Designing a minibinder against a DUF3572 domain-containing protein

How does a small protein hold on to a surface that is both oily and charged? The site on this DUF3572 domain-containing protein from Alphaproteobacteria is mostly helical, with leucines and alanines lying among glutamates, aspartates and arginines. Covering nonpolar groups generally helps binding, whereas taking water away from polar groups is costly unless they find new partners.

The target sequence is: MPKDNDRGRGAPLETARQLALDALLFLAGDTLRITKFLNVTGMEAATLRERARDDETLIAVLEYLLADETLLFVFAANGSHRPDEVAPALERLQREGDMSGGRR

The starting binder, 76 residues long, is: RRFRRFSRYFRGIRRLFLEGRRRRARAGSAPVRLNGLNDPRTRRFLRRLYLDIKEIVLEYYRDNGNEPYYRRLLAQ

Here is the predicted structure of the unmutated complex.
């Protein structure tokens, strides 16, 4: 049976990245929310701009939502997502990072 | 809530926080703090940040074949 990963894109990894990017955009659209995120992660705003695509950044975004149930619910309601989609997305991104074997 | 307890458990937030401390210590630079949300420089930078993130999101939706969403997001 052939493996058609490239032709069947929609795999859980890309779905997890898309969800995390939606969450990052949700935070960035509110000045207070994005400022708190930067403070909690210790990231400078310029660093977030450069690393927004990095899975490490996206992991931190999803962790941040899972640690704040009220914010998680607001994100899910605004973005047509279920709150229970966030933890599986985080787990998928963590698994990808573990399998990649620690680059830079 | 007990946000600090959860961040001790979450690897990603902890790693970014430690990297930020090491980078500042090695470079000798102070972090850019976003104090005072009425500061025009701060607001301009946060707007640019939002637009950069929006463009990344658009690229993902375009690559996944979600062209109508891509067009709506551009119009904002």
């Amino acid at each position: 049976m052939p493996k058609d990963n490239d032709r069947g894109r929609g795999a859980p990894l890309e779905t997890a990245r898309q969800l995390a990017l939606d969450a990052l955009l949700f935070l960035a659209g509110d000045t207070l929310r994005i400022t708190k995120f930067l403070n909690v992660t210790g990231m400078e705003a310029a660093t977030l701009r450069e690393r927004a695509r990095d899975d490490e950044t996206l992991i931190a975004v999803l962790e941040y939502l899972l640690a704040d149930e009220t914010l998680l619910f607001v994100f899910a309601a605004n973005g047509s997502h279920r709150p229970d989609e966030v933890a599986p997305a985080l787990e998928r991104l963590q698994r990808e990072g573990d399998m990649s074997g620690g680059r830079r | 809530r007990r946000f600090r307890r959860f961040s001790r458990y979450f690897r990603g937030i902890r790693r970014l926080f430690l990297e930020g401390r090491r980078r500042r210590a090695r470079a000798g630079s102070a972090p850019v703090r976003l104090n005072g949300l009425n500061d025009p420089r701060t607001r301009r930078f946060l707007r640019r940040l939002y637009l950069d993130i929006k463009e990344i999101v658009l690229e993902y939706y375009r690559d996944n074949g979600n062209e109508p969403y891509y067009r709506r997001l551009l119009a904002q």

All structures and outcomes described here are computed predictions, and none has been checked by experiment. Each variant is built on, and compared with, the best design so far, called the baseline.

What follows from changing L to F at position 16, in the binder's first helix? Predicted affinity stays about the same, and the baseline keeps its leucine. That leucine rests against target M43, while the phenylalanine finds no lasting partner. Binder V32 gains contact with target T35, but binder I13 loses target T41 and A60, and binder R11 loses a backbone hydrogen bond to target E63. A larger side chain does not automatically cover more of the target.

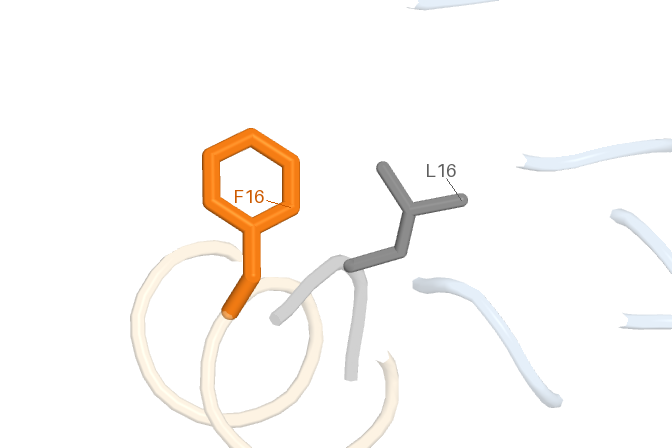
L to F at position 16, with the old binder laid onto the new pose, the old side chain gray and the new one orange; target residues, blue in close-ups, are too distant to appear here. Throughout, dashed lines are the polar contacts of just the one model drawn; the text follows the consensus of the predictions, so the two can differ.

Does it matter if R goes to K at position 1, at the binder's tip, and R to N at position 15, in the first helix? The calculation has no clear preference, so neither change is kept. Position 1 has no steady contact either way. Binder R15 forms a salt bridge with target E56, which the shorter, neutral asparagine only grazes, so this charge pair appears dispensable.

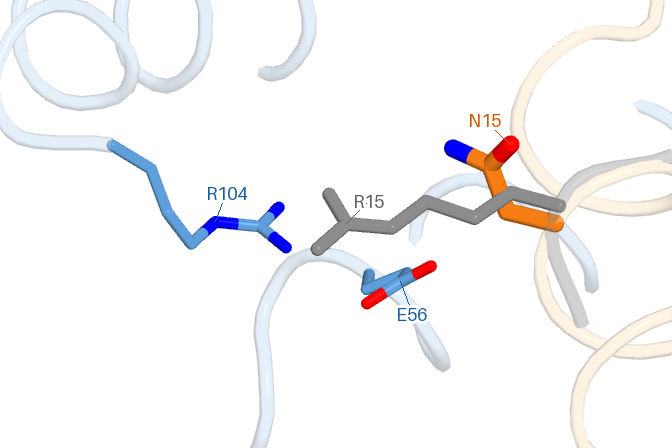
R to N at position 15, with target E56 and R104.

What about F to L at position 3 and F to N at position 10, in the opening loop, with I to W at position 13 in the first helix? Affinity is expected to change little, and the baseline stands. Binder I13 nestles among target V40, T41, A60, E63 and Y64, of which tryptophan reaches only V40. Position 10 lets go of target A67, and position 3 stays unengaged. The contacts do not explain why these losses cost so little.

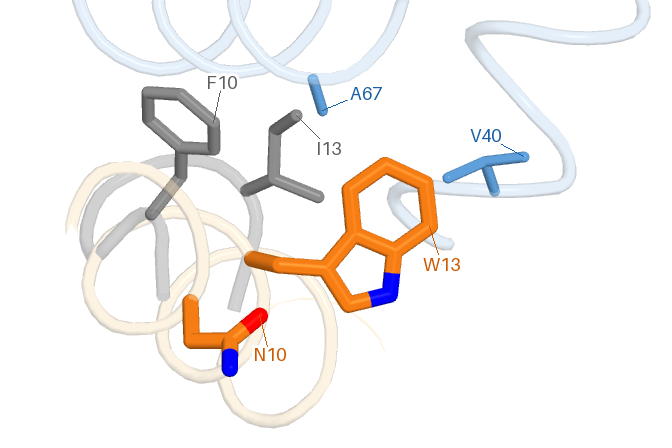
I to W at position 13 and F to N at position 10, with target V40 and A67 and the old binder laid onto the new pose.

How does E to V at position 19, in the first helix, fare? It comes out about level in the calculation and is set aside. Binder E19 forms a salt bridge with target R51 but also lies near the negatively charged target E56. Valine removes attraction and repulsion together, and the effects may cancel. The pose also shifts, with binder R11 and G12 losing backbone hydrogen bonds to target E63, which complicates that reading.

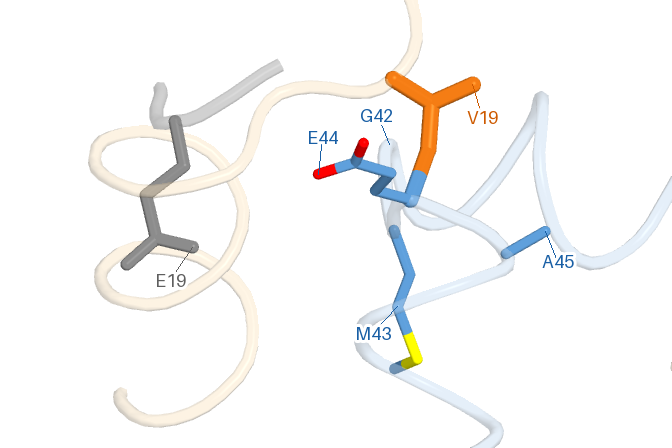
E to V at position 19, with target G42, M43, E44 and A45 and the old binder laid onto the new pose.

What if the first helix instead takes L to M at position 16? Predicted affinity is essentially unchanged, so leucine stays. The flexible methionine keeps target M43 and also reaches T57 and A60. Losses nearby, including the salt bridge from binder R15 to target E56 and the contact of binder I13 with target T41, may offset that extra reach.

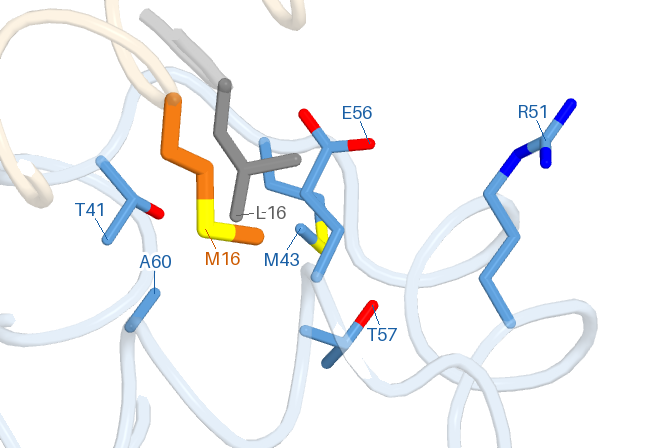
L to M at position 16, with target T41, M43, R51, E56, T57 and A60.

What does Y to S at position 60, in the second helix, do? It is expected to enhance affinity, and this variant becomes the baseline. The tyrosine lies against target R17 and L21, whereas serine makes a hydrogen bond to target Q18. Binder R11 again loses its backbone bond to target E63. A small polar group may suit this partly polar patch better than a bulky ring does.

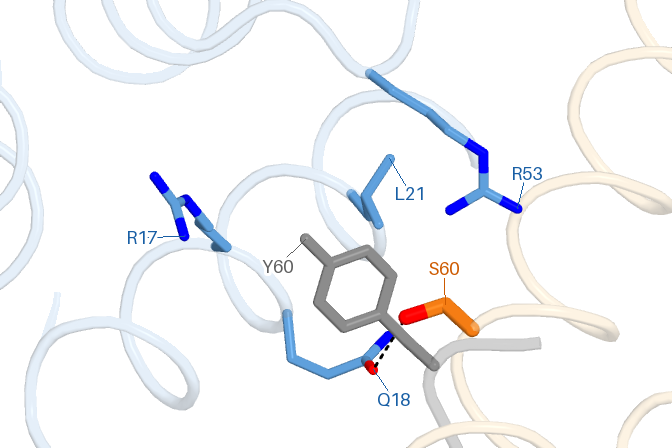
Y to S at position 60, with target R17, Q18, L21 and R53.

How do the binder's loops respond to F to P at position 10 and V to I at position 32? The calculation favors the pair, and both are carried forward. Position 10 trades target A67 for E63. Isoleucine retains the valine's backbone hydrogen bond to target N39 and, being a carbon larger, also meets target T35. Elsewhere, binder S29 gains a hydrogen bond to target E44, while binder L46 loses target I34. Either a loop stiffened by proline or the added packing could be responsible.

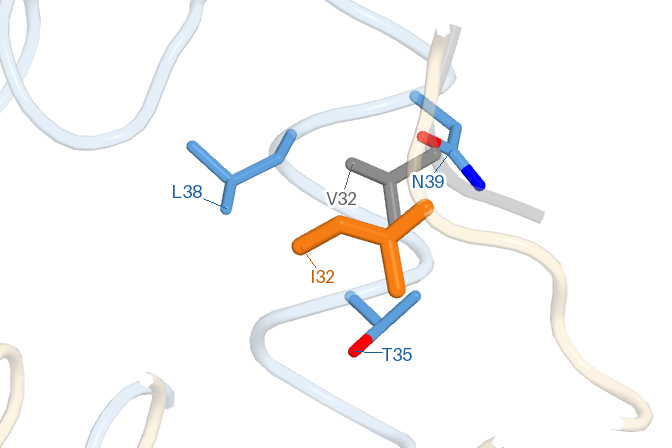
V to I at position 32, with target T35, L38 and N39.

What happens when the second helix takes R to Q at position 43, Y to I at position 50 and D to Y at position 52? This variant is expected to reduce affinity sharply and is dropped. Position 43 only brushes target T31 in either form. Position 50 keeps target A28 but loses L25 and G29, and binder I53 loses target L48. Tyrosine at 52 still touches target R49 but cannot replace the aspartate's salt bridge. The lost charge pair and thinner packing may both contribute, though the changes cannot be judged separately.

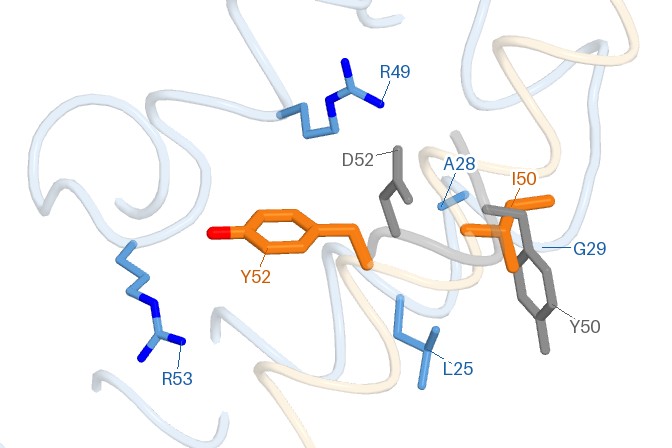
Y to I at position 50 and D to Y at position 52, with target L25, A28, G29, R49 and R53.

And if the first helix takes F to W at position 17, G to N at position 20 and A to K at position 27? The combination is favored by the calculation and becomes the baseline. Tryptophan preserves the phenylalanine's packing and backbone hydrogen bond with target T41. Where glycine offers almost nothing, asparagine bonds to the backbone of target T41 and lies against G42 and M43. Lysine forms a salt bridge with target E44, which alanine scarcely reaches. These new polar partnerships are a plausible source of the gain.

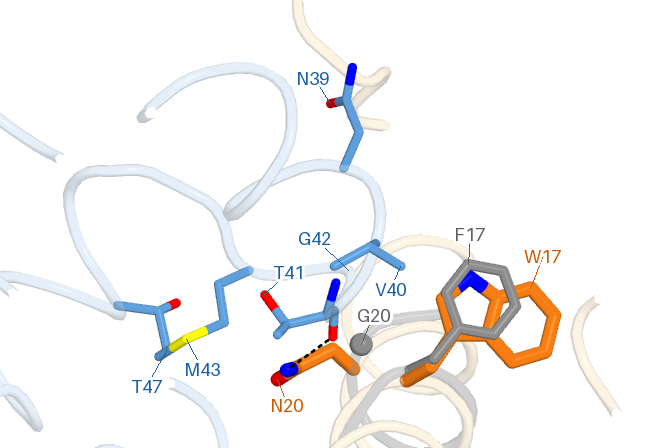
F to W at position 17 and G to N at position 20, with target N39, V40, T41, G42, M43 and T47.

Does S to T at position 29, in the loop after the first helix, make a difference? No real shift in affinity is expected, and serine remains. Both side chains offer a hydroxyl and hydrogen bond to target E44. Threonine also leans against that glutamate, apparently to little effect.

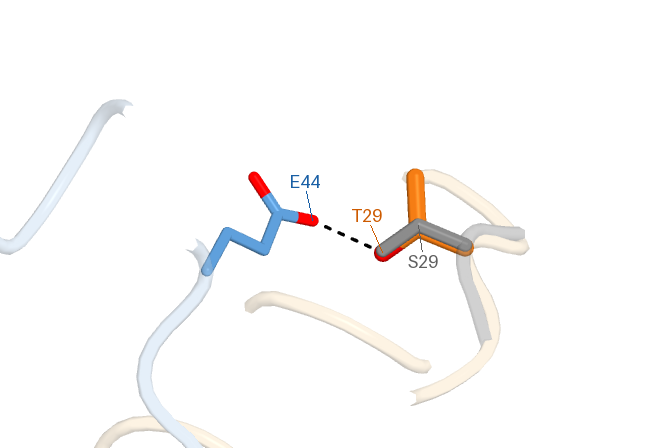
S to T at position 29, with target E44.

What comes of P to L at position 31, in the same loop, with F to E at position 45 in the second helix? Together they are expected to enhance affinity, and both join the baseline. Proline hardly meets target N39, whereas leucine spreads across N39, G42 and M43. Position 45 touches target A45 with either side chain, and binder R23 gains contact with target T47. Fuller coverage by the loop may outweigh the lost contacts of binder I53 with target A28 and binder N64 with target Q18, but the leucine is not tested alone.

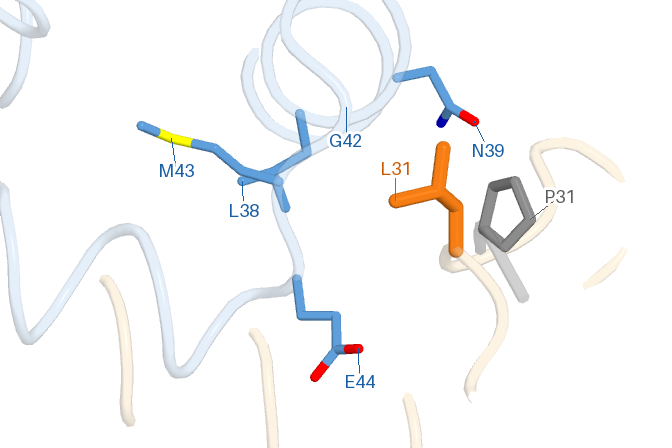
P to L at position 31, with target L38, N39, G42, M43 and E44.

How about S to V at position 29 with Y to R at position 69, in the third helix? The calculation rates this about equal to the baseline, which is retained. Valine touches target E44 but gives up the hydrogen bond. Arginine replaces a nearly idle tyrosine, forming a salt bridge with target D22 and hydrogen bonds to target S80 and H81. The changes may offset each other, or the new polar contacts may only repay the cost of shedding water.

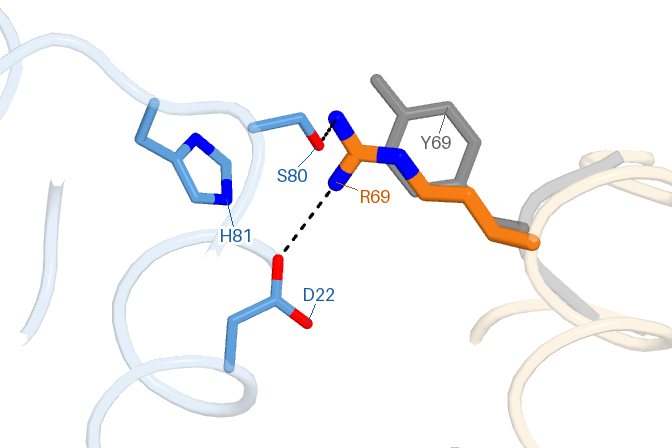
Y to R at position 69, with target D22, S80 and H81.

What is the effect of I to W at position 32, in the loop, and V to W at position 57, in the second helix? The pair is strongly disfavored by the calculation and is discarded. Both tryptophans keep the old partners and add more: binder W32 reaches target L38, A45 and the backbone of M43, and binder W57 bonds to target D22. However, binder L31 loses target G42 and M43, and binder R23 loses target T47. The large rings may displace their neighbors, although the contacts alone hardly account for so large a setback.

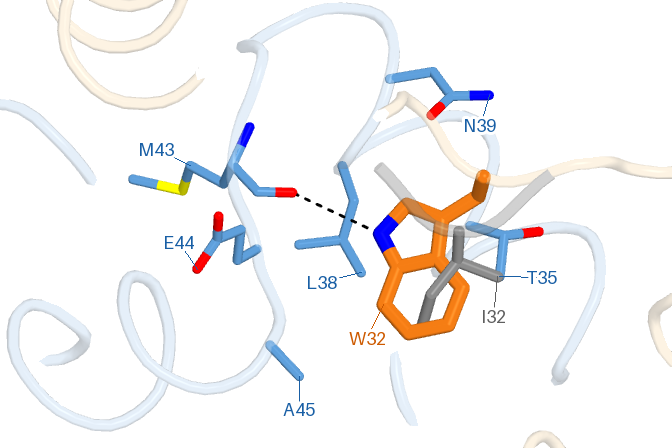
I to W at position 32, with target T35, L38, N39, M43, E44 and A45.

Where do Y to Q at position 50 and Y to T at position 69 leave the design? Predicted affinity is much as before, and neither is adopted. Glutamine holds target A28 and G29 but not L25, and threonine has no stable partner. Binder I53 picks up target A28, and binder Y61 settles against target D22, perhaps in compensation. The ring at position 50 therefore seems not to be essential.

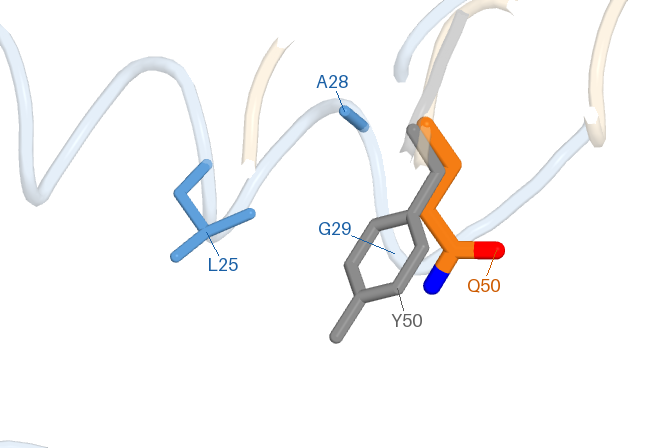
Y to Q at position 50, with target L25, A28 and G29.

What does the first helix make of K to F at position 27? The change is expected to reduce affinity, so lysine stays. Its salt bridge with target E44 disappears, and phenylalanine makes no steady contact in its place. Binder L73 also loses target L25, though the second helix gains some packing. Because this change comes alone, it is good evidence that the calculation values a positive charge here.

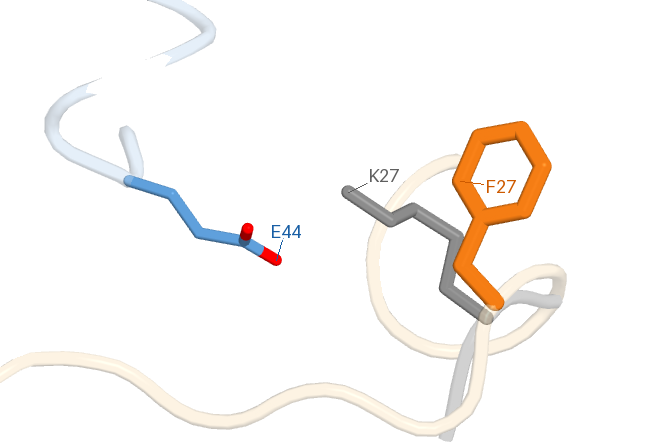
K to F at position 27, with target E44.

How does the same helix take G to L at position 12 and R to Y at position 23? The calculation disfavors this variant, and the baseline holds. Leucine touches target E56 and I59, but the glycine's backbone hydrogen bond to target E63 is gone. Tyrosine gives up the arginine's salt bridge with target E50 and only skims E44 and T47. Binder L16 also loses target T41 and E56. Crowding at position 12, the lost charge at 23, or both could explain the result.

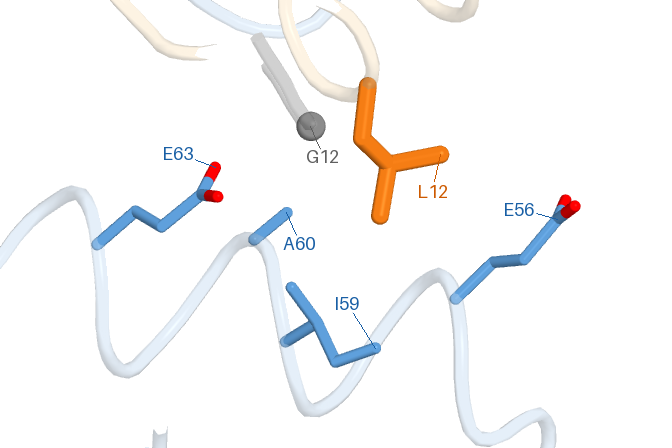
G to L at position 12, with target E56, I59, A60 and E63.

The best design overall carries P10, W17, N20, K27, L31, I32, E45 and S60. The calculation strongly favors it over the start and models its interface with confidence.

Its sequence is: RRFRRFSRYPRGIRRLWLENRRRRARKGSALIRLNGLNDPRTRRELRRLYLDIKEIVLESYRDNGNEPYYRRLLAQ

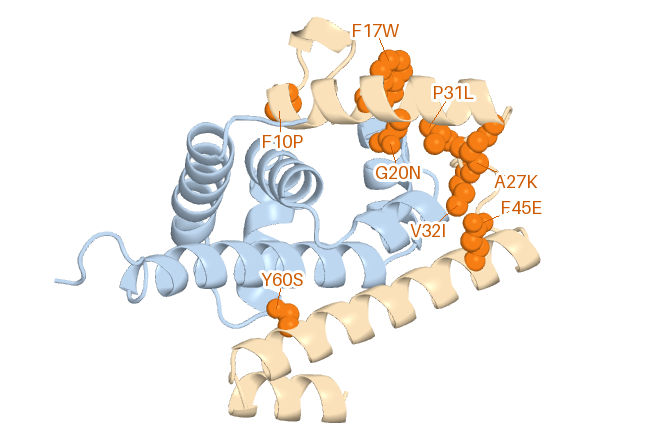
The whole final complex, with the target pale blue, the binder pale orange and the side chains that differ from the start as orange spheres.

What, then, does this target want from a binder? The predictions favor medium-sized nonpolar side chains over much of the interface. Binder I13 and L16 cover the region around target V40, T41 and M43, while binder L31 and I32 cover target T35, N39 and G42. In the second helix, binder L49, I53 and V57 lie along target L21, L24, L25 and L48.

Around that packing, the favored designs supply matched polar partners: positive K27 and R23 for target E44 and E50, negative D52 for target R49, and small hydrogen-bonding N20 and S60 for the target's T41 backbone and Q18. Of these, only K27 and S60 are supported by changes made alone.

The predictions argue against replacing those charged residues with aromatic rings, and against placing tryptophans at positions 32 and 57 together. They also suggest keeping glycine at position 12, though that evidence comes from a paired change. Extra contacts at positions 16, 29 and 69 bring no predicted gain in the variants tried, so any new contact is best weighed against what the rest of the binder gives up.